The target was RNA pyrophosphohydrolase from Alphaproteobacteria.

Target sequence: MTEKLYRPNVGIMVINKNGKVFAAHRADTREKAWQMPQGGIDGNEEPLDAAKRELFEETGIKSVTLVAESKEWFFYDFPSDVKFISEKKKTFSGQKQKWFLFLFEGKESEIDLDRPHREFNDWHWEDAENMPKLIVEFKKAVYEKVVEEFLPFIDAYRS

Starting minibinder sequence: MKVTEIKRNGKTVYIFKEKEDGKTYYYFVVFDENGNKLLFIAPKPEYASEAYDIVKDEVGENIRGLGEEKEFSEEEVEKLIQ

A model of the two together, with the target as the first chain:
């Protein structure tokens, strides 16, 4: 069996005080592609630091409190018809993601998608259970696991 | 062929699409400062978004909307993807 390689990444779930999840629409596609913020881990950066950096870079959000961190890394494979070749002879099968749950403490005016090199073009607060239905198919299983793990924390904010 | 060229942080990125048998393929080619190549080919536009995320990691910043469109010959494009 060939051992699969995965690029390290972070995923970010932000909830409001009603337990709704920040969902953002990717600017790089016209089709509905609602997701939670995510990004790669730079150099020797700690995953939590990467999560805060990526969240701010993509959305302008700074005013958050860490609620939970996923116990494990979650893995997704790229679709089999994607080709990914490295000159260094590394072939990555997909990404591994460490996930962080943050509570949004700011005013919605803090949310600013007009960032340098815009990542998202729209956002809304969404039910956590809907996120796996909105994400691209090859990330759906990860989103299901994230929602399942974080739901007990989210429930504390639902009235 | 129209190719978007982006130069950032000592890396060079080429982005283009090519239609083959009625299907559009999205090509992302990254050369690092030492000339090492990374190639990502996506068969669908929704998979191209994943390539942008990977390129961001390789370059060290989001490159969406950057770069200049240039005209490349078929030979020049072949060299990018070999």
């Amino acid at each position: 069996m060939t051992e699969k390689l995965y690029r390290p990444n972070v995923g970010i779930m932000v909830i409001n005080k009603n337990g709704k999840v920040f969902a953002a629409h990717r600017a790089d596609t016209r089709e509905k592609a609602w997701q939670m913020p995510q990004g790669g881990i730079d150099g020797n950066e700690e995953p939590l630091d990467a999560a805060k950096r990526e969240l701010f870079e993509e959305t302008g959000i700074k005013s958050v409190t860490l609620v939970a961190e996923s116990k494990e890394w979650f893995f997704y494979d790229f679709p089999s018809d994607v080709k990914f070749i490295s000159e260094k002879k590394k072939t990555f099968s997909g990404q591994k993601q460490k996930w962080f749950l943050f509570l949004f403490e700011g005013k919605e005016s803090e949310i600013d998608l007009d960032r340098p090199h815009r990542e998202f073009n729209d956002w809304h607060w969404e039910d956590a259970e809907n996120m796996p239905k909105l994400i691209v198919e090859f990330k759906k299983a990860v989103y299901e696991k994230v929602v399942e793990e974080f739901l007990p924390f989210i429930d504390a904010y639902r009235s | 062929m129209k190719v978007t060229e982006i130069k950032r942080n000592g890396k060079t990125v080429y982005i283009f699409k090519e239609k083959e048998d009625g299907k559009t393929y999205y090509y992302f080619v990254v050369f690092d400062e030492n000339g090492n190549k990374l190639l990502f080919i996506a068969p669908k536009p929704e998979y191209a978004s994943e390539a942008y995320d990977i390129v961001k990691d390789e370059v060290g910043e989001n490159i969406r909307g950057l770069g200049e469109e240039k005209e490349f010959s078929e030979e020049e494009v072949e060299k990018l993807i070999q």

All structures here came from a model, and effects on binding were predicted by assessing the modelled interfaces, not measured.

## Asn62 to Trp

Replacing the binder's Asn62 with Trp caused a large decrease in predicted affinity, and the starting design remained the parent. From its loop, Asn62 had rested against the target's His117 and hydrogen bonded to that residue's backbone and to Glu119. The mutant could not be placed reliably on the target, so its contacts were unknown. The indole may have been too bulky for this polar site.

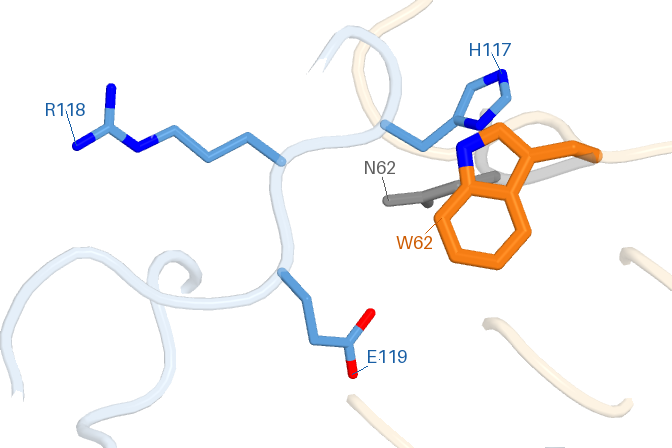
Binder Asn62 to Trp near the target's His117, Arg118 and Glu119, with the old side chain gray, the new one orange and target residues blue. These views use one predicted model apiece and draw its polar contacts as dashes; the discussion ignores those that don't recur across predictions.

## Glu50 to Trp

With Glu50 to Trp in the binder's first helix, the mutant ranked far below the parent and was dropped. Glu50 had hydrogen bonded to the target's Tyr76 and Gln95, formed a salt bridge with Lys139, and lain against Tyr76, Phe78 and Phe138. No trustworthy pose emerged with Trp. Despite the aromatic surroundings, the site probably needed a carboxylate to satisfy its polar groups.

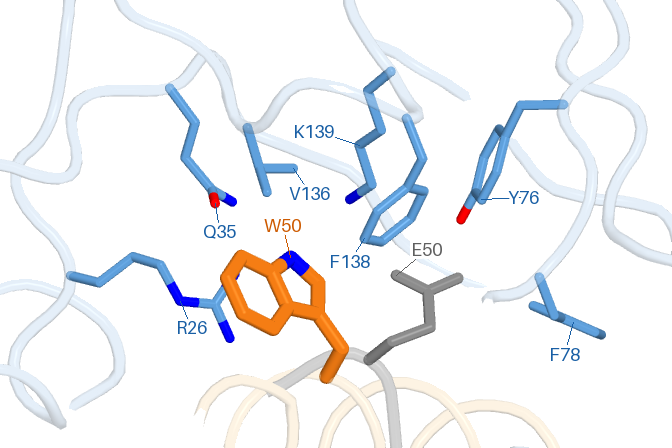
Binder Glu50 to Trp among the target's Tyr76, Phe78, Phe138 and Lys139.

## Ile41 to Val

Ile41 to Val, in the binder's fourth strand, left predicted affinity essentially unchanged, so the parent was kept. Both residues paired backbone to backbone with the target's Lys83 and packed against it. Elsewhere, binder Glu61 gained a hydrogen bond to target His117. Val shares the β-branched shape that suits Ile to a strand, and the missing carbon apparently mattered little.

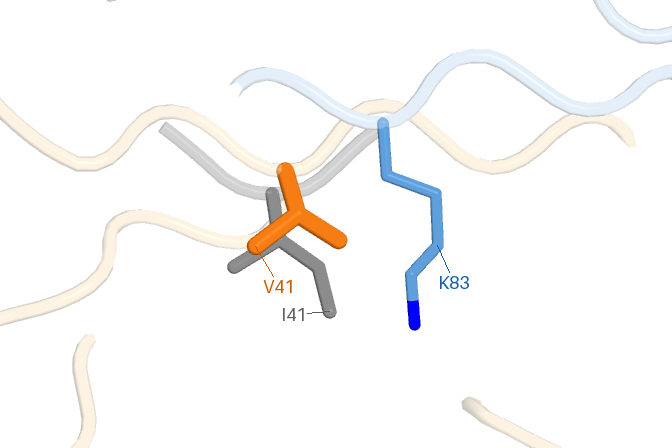
Binder Ile41 to Val beside the target's Lys83.

## Asn36 to Phe

The replacement of binder Asn36 with Phe ranked higher, and this mutant became the parent. In the loop before the fourth strand, Asn36 had touched the target's Glu87 and Lys88, whereas Phe lay against Ser86 and Glu87. Salt bridges appeared from binder Lys37 to target Glu87 and from binder Lys56 to target Glu119, while binder Asp53 lost its hydrogen bond to target Gln38. The ring may have covered the end of the target strand better and steadied the neighbouring charge pair.

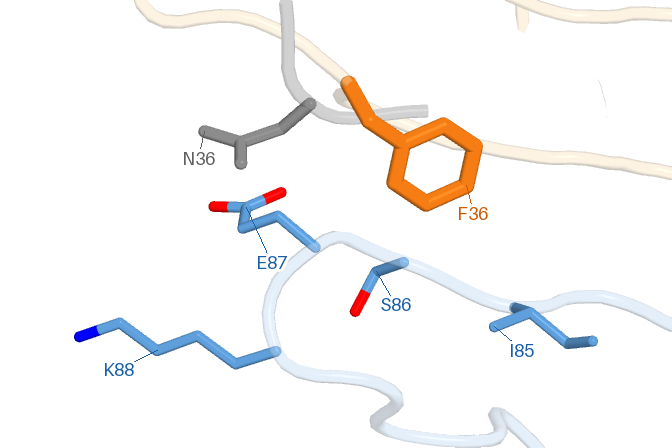
Binder Asn36 to Phe alongside the target's Ile85, Ser86, Glu87 and Lys88.

## Glu20 to Lys, Tyr47 to Thr, Gly65 to Asn

Predicted affinity increased when the binder received Glu20 to Lys, Tyr47 to Thr and Gly65 to Asn together, and all were carried forward. Position 20, in the second strand, and position 65, in a loop, made no lasting target contact before or after. In the first helix, Thr47 kept the tyrosine's packing against the target's Pro79 and Val82 but did not reach Phe138. Binder Ile54 and Asp57 newly packed against target Arg7. The helix may have settled more closely, but no individual replacement could be credited.

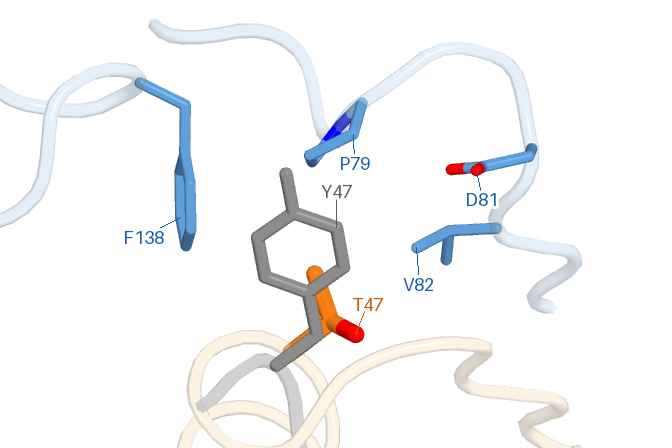
Binder Tyr47 to Thr near the target's Pro79, Asp81, Val82 and Phe138.

## Leu38 to His

Leu38 to His, in the binder's fourth strand, ranked much lower and was not kept. Leu had packed against the target's Phe84, and His exchanged that contact for a hydrogen bond to Ser86. Among other rearrangements, binder Phe36 moved from target Ser86 toward Lys88, and binder Lys37 lost its salt bridge with target Glu87. The new polar contact was probably poor compensation for the hydrophobic cover over Phe84.

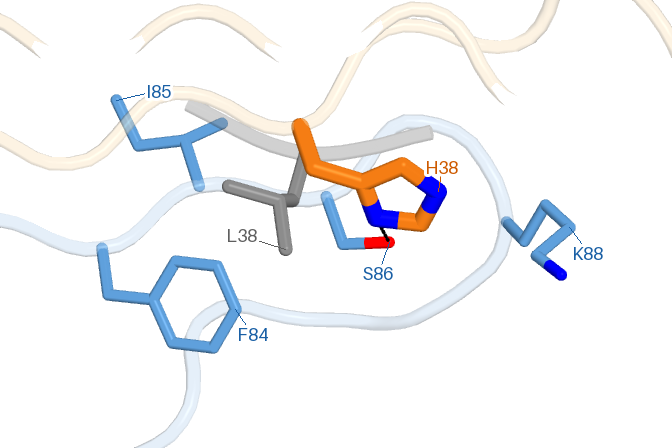
Binder Leu38 to His near the target's Phe84, Ile85, Ser86 and Lys88.

## Phe36 to Asn, Ser49 to Asp, Glu58 to Gln

Combining Phe36 to Asn, Ser49 to Asp and Glu58 to Gln in the binder decreased predicted affinity sharply, and the parent stood. Asn36 only grazed the target's Glu87, and the salt bridge from binder Lys37 to that residue disappeared. In the first helix, Ser49 had hydrogen bonded to the target's Asp28 and, through the backbone, to Arg26. Asp49 instead paired with target Arg30 but brought negative charge close to Asp28. Neutral Gln58 gave up the salt bridge with target Arg7. Each replacement had a plausible cost, and their shares could not be separated.

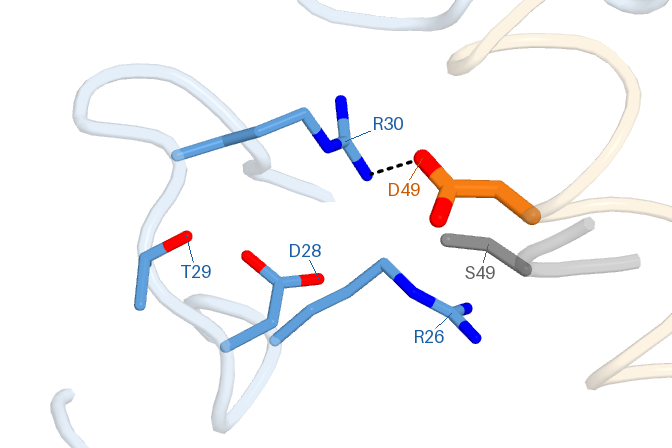
Binder Ser49 to Asp near the target's Arg26, Asp28, Thr29 and Arg30.

## Ala48 to Leu

Ala48 to Leu, in the binder's first helix, ranked above the parent and took its place. Neither residue touched the target consistently. Binder Lys56 gained packing against target Glu119, while binder Asn62 lost its hydrogen bond to the backbone of target His117 and binder Leu66 lost contact with that histidine. These changes did not explain the result. Leu may have improved packing within the binder.

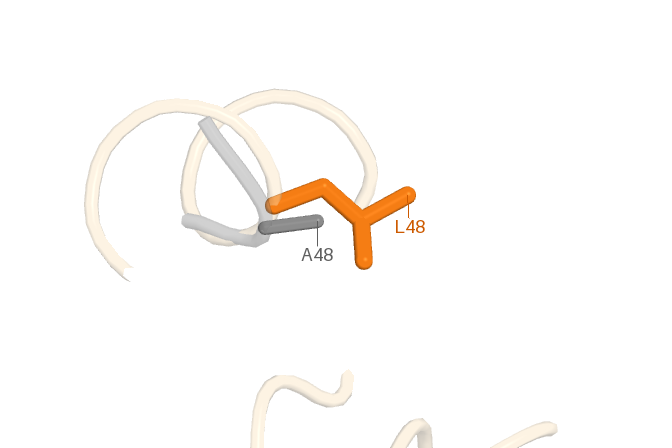
Binder Ala48 to Leu, with no target residue near enough to be drawn.

## Leu39 to Ile, Pro43 to Lys, Asp57 to Phe

A binder carrying Leu39 to Ile, Pro43 to Lys and Asp57 to Phe ranked far lower and was discarded. In the parent, Leu39 had paired through its backbone with the target's Ile85, and the loop residue Pro43 had rested on Asp81 and Val82. Asp57, in the first helix, had formed a salt bridge with target Arg7 and a hydrogen bond to the backbone of Gly40, although it lay near the target's acidic Glu54. The mutant gave no dependable pose. Phe could not have made those polar contacts, but the other replacements may also have contributed.

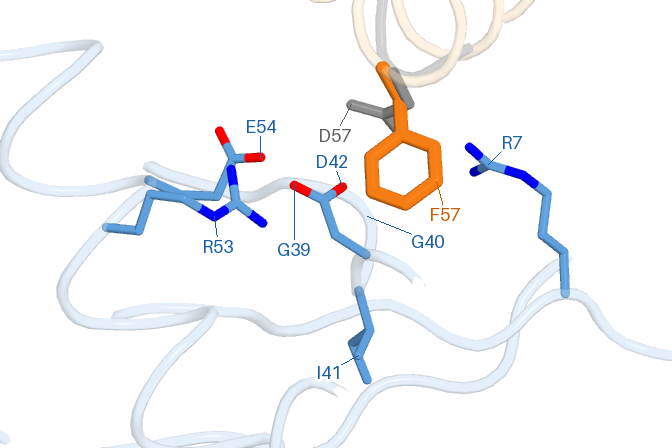
Binder Asp57 to Phe, laid onto the parent's pose, near the target's Arg7, Gly40, Arg53 and Glu54.

## Thr47 to Arg

Predicted affinity decreased steeply with binder Thr47 to Arg, which was not adopted. Arg retained the packing against the target's Pro79 and Val82 and added a salt bridge with Asp81. However, binder Glu46 lost contact with target Val136, and binder Asp57 stopped packing against target Arg7. Since the bulky Tyr had been accommodated here earlier, size alone seemed an unlikely cause. A charged, flexible side chain on this nonpolar patch may have unsettled the helix.

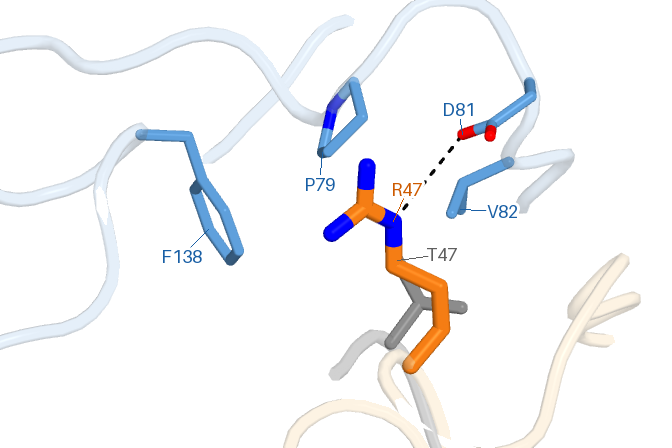
Binder Thr47 to Arg near the target's Pro79, Asp81, Val82 and Phe138.

## Lys23 to Leu

Lys23 to Leu, in the binder's third strand, ranked lower, so the parent was retained. Lys had formed a salt bridge with the target's Asp81, whereas Leu made no persistent target contact. At target Arg7, binder Glu58 gained a salt bridge and binder Asp57 lost packing. Removing a partner of Asp81 was the simplest explanation for the decrease.

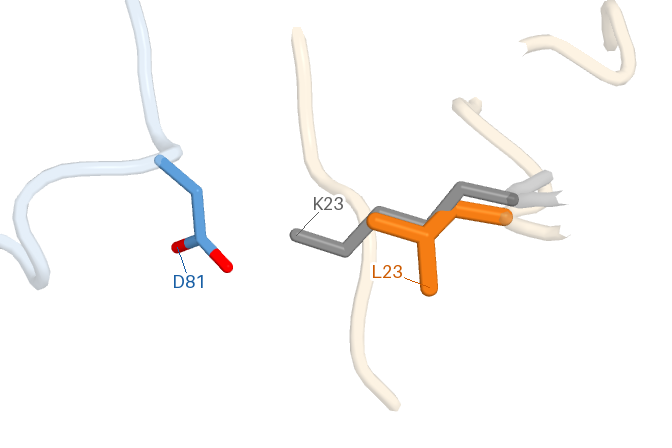
Binder Lys23 to Leu beside the target's Asp81.

## Ile54 to Trp, Gly60 to Gln, Arg64 to Gln

Together, the binder replacements Ile54 to Trp, Gly60 to Gln and Arg64 to Gln greatly decreased predicted affinity, and none was kept. Ile54 had fitted against the target's Arg7, Phe78 and Phe84. In the loop after the first helix, Gly60 had made no regular target contact and Arg64 had leaned on target Asp28. The mutant's placement was too uncertain to interpret. Trp may have overfilled the space held by Ile, though lost glycine flexibility or lost positive charge could also have mattered.

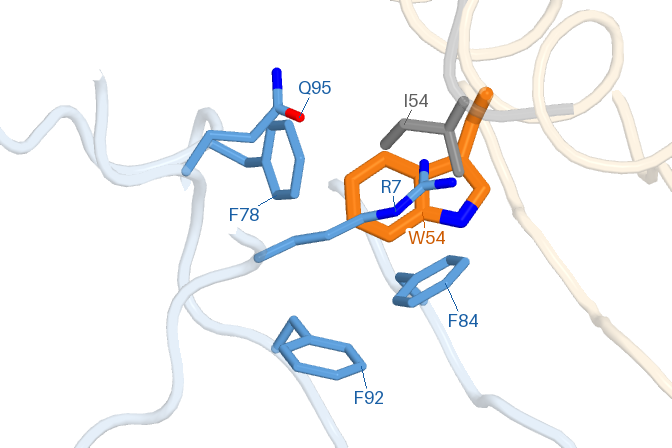
Binder Ile54 to Trp among the target's Arg7, Phe78, Phe84, Phe92 and Gln95.

## Pro43 to Ala, Glu50 to Asp, Asp57 to Ser

The mutant with Pro43 to Ala, Glu50 to Asp and Asp57 to Ser ranked much lower than the parent, which stayed. Binder Ala43 lost the proline's packing on target Asp81 and Val82, only brushing Val82 and Phe84. Asp50 kept the glutamate's polar partners and added target Gln38, but no longer packed against Tyr76 or Phe138. Ser57 hydrogen bonded to target Arg7 without the former salt bridge or the bond to Gly40.

The pose also shifted, and the strand pairing slipped by one residue. Binder Leu38 and Phe40 now paired with target Glu87 and Ile85, the former partners of Lys37 and Leu39. The smaller side chains together may have held the original alignment too loosely.

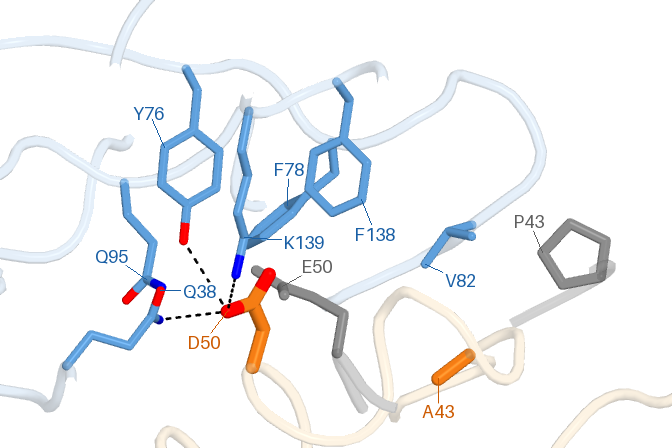
Binder Glu50 to Asp and Pro43 to Ala near the target's Tyr76, Phe78, Val82, Gln95, Phe138 and Lys139.

## Leu39 to Ala

On its own, binder Leu39 to Ala produced a large decrease in predicted affinity and was rejected. The backbone pairing with the target's Ile85 gave way to faint contact with Ile85 and Ser86. The pose moved into the same slipped strand alignment, binder Phe36 left target Ser86 and Glu87, and binder Lys23 parted from target Asp81. Although Leu39 had bonded through its backbone, its side chain probably helped hold the strand in position.

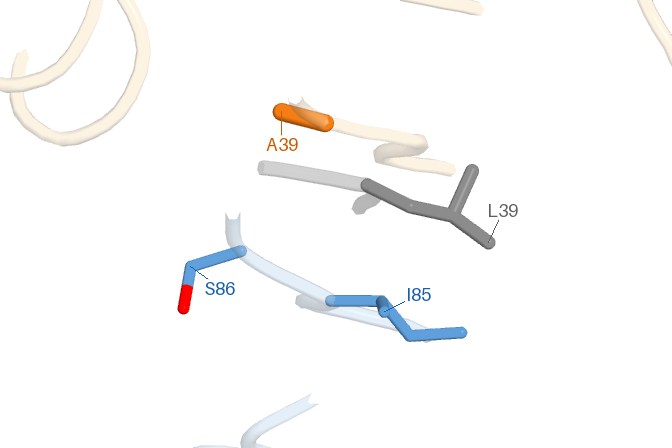
Binder Leu39 to Ala beside the target's Ile85 and Ser86.

## Leu38 to Ala, Leu39 to Met, Glu50 to Asp

Leu38 to Ala, Leu39 to Met and Glu50 to Asp, made together in the binder, ranked far lower and were not carried forward. Ala38 still touched the target's Phe84, and Met39 preserved the pairing with Ile85. Asp50 kept its bonds to target Tyr76, Gln95 and Lys139 but lost Phe138. Binder Phe40 came away from target Phe78, and backbone bonding to target Arg26 passed from binder Ser49 to Pro45 and Glu46. Thinner packing and a displaced helix may explain the decrease, though no replacement was isolated.

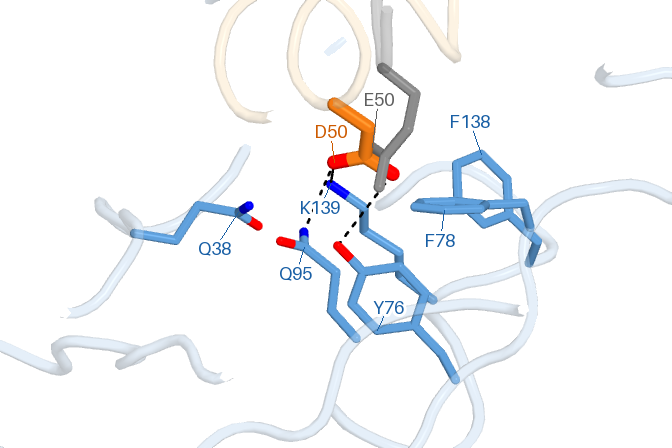
Binder Glu50 to Asp among the target's Gln38, Tyr76, Phe78, Gln95, Phe138 and Lys139.

## Final design

The best design was the parent established by Ala48 to Leu, which also carried Glu20 to Lys, Asn36 to Phe, Tyr47 to Thr and Gly65 to Asn. It ranked far higher than the start, with a confidently modelled interface.

Final sequence: MKVTEIKRNGKTVYIFKEKKDGKTYYYFVVFDENGFKLLFIAPKPETLSEAYDIVKDEVGENIRNLGEEKEFSEEEVEKLIQ

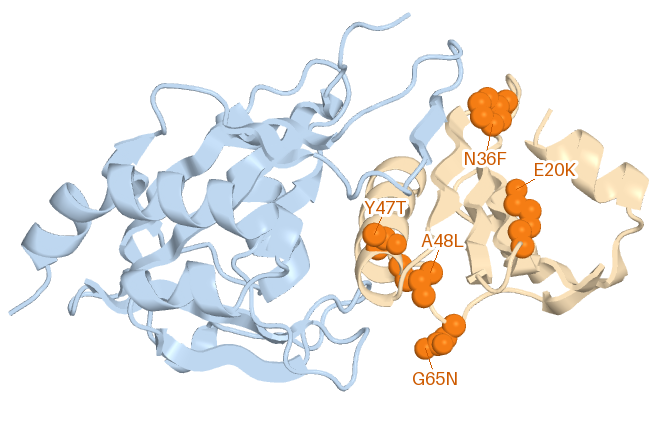
The final complex, with the target pale blue, the binder pale orange and side chains differing from the start as orange spheres.

## What the target wants

The predictions favored a binder strand in which Lys37, Leu39 and Ile41 paired with the target's Glu87, Ile85 and Lys83. They favored Phe at binder position 36, Leu at 38 and 39, and either Ile or Val at 41. Binder Leu38, Phe40 and Ile54 supplied hydrophobic cover for target Phe84, and the latter two also covered Phe78.

In the helix, the preferred design kept Glu50 reaching the target's Tyr76, Gln95 and Lys139, Asp57 facing Arg7, and Lys56 meeting acidic target residues. An uncharged residue at binder position 47 suited target Pro79 and Val82, while Leu48 helped without a steady target contact. Target Asp81 appeared better served by binder Lys23 than by Arg47.

The predictions argued against Trp at binder position 50 or 62, His at 38, Ala at 39 and Arg at 47. Evidence against Asp50, Trp54 and replacements of Pro43 or Asp57 came only from combined mutants. A new hydrogen bond or salt bridge did not raise predicted affinity in the mutants that also disturbed the packing or the strand alignment.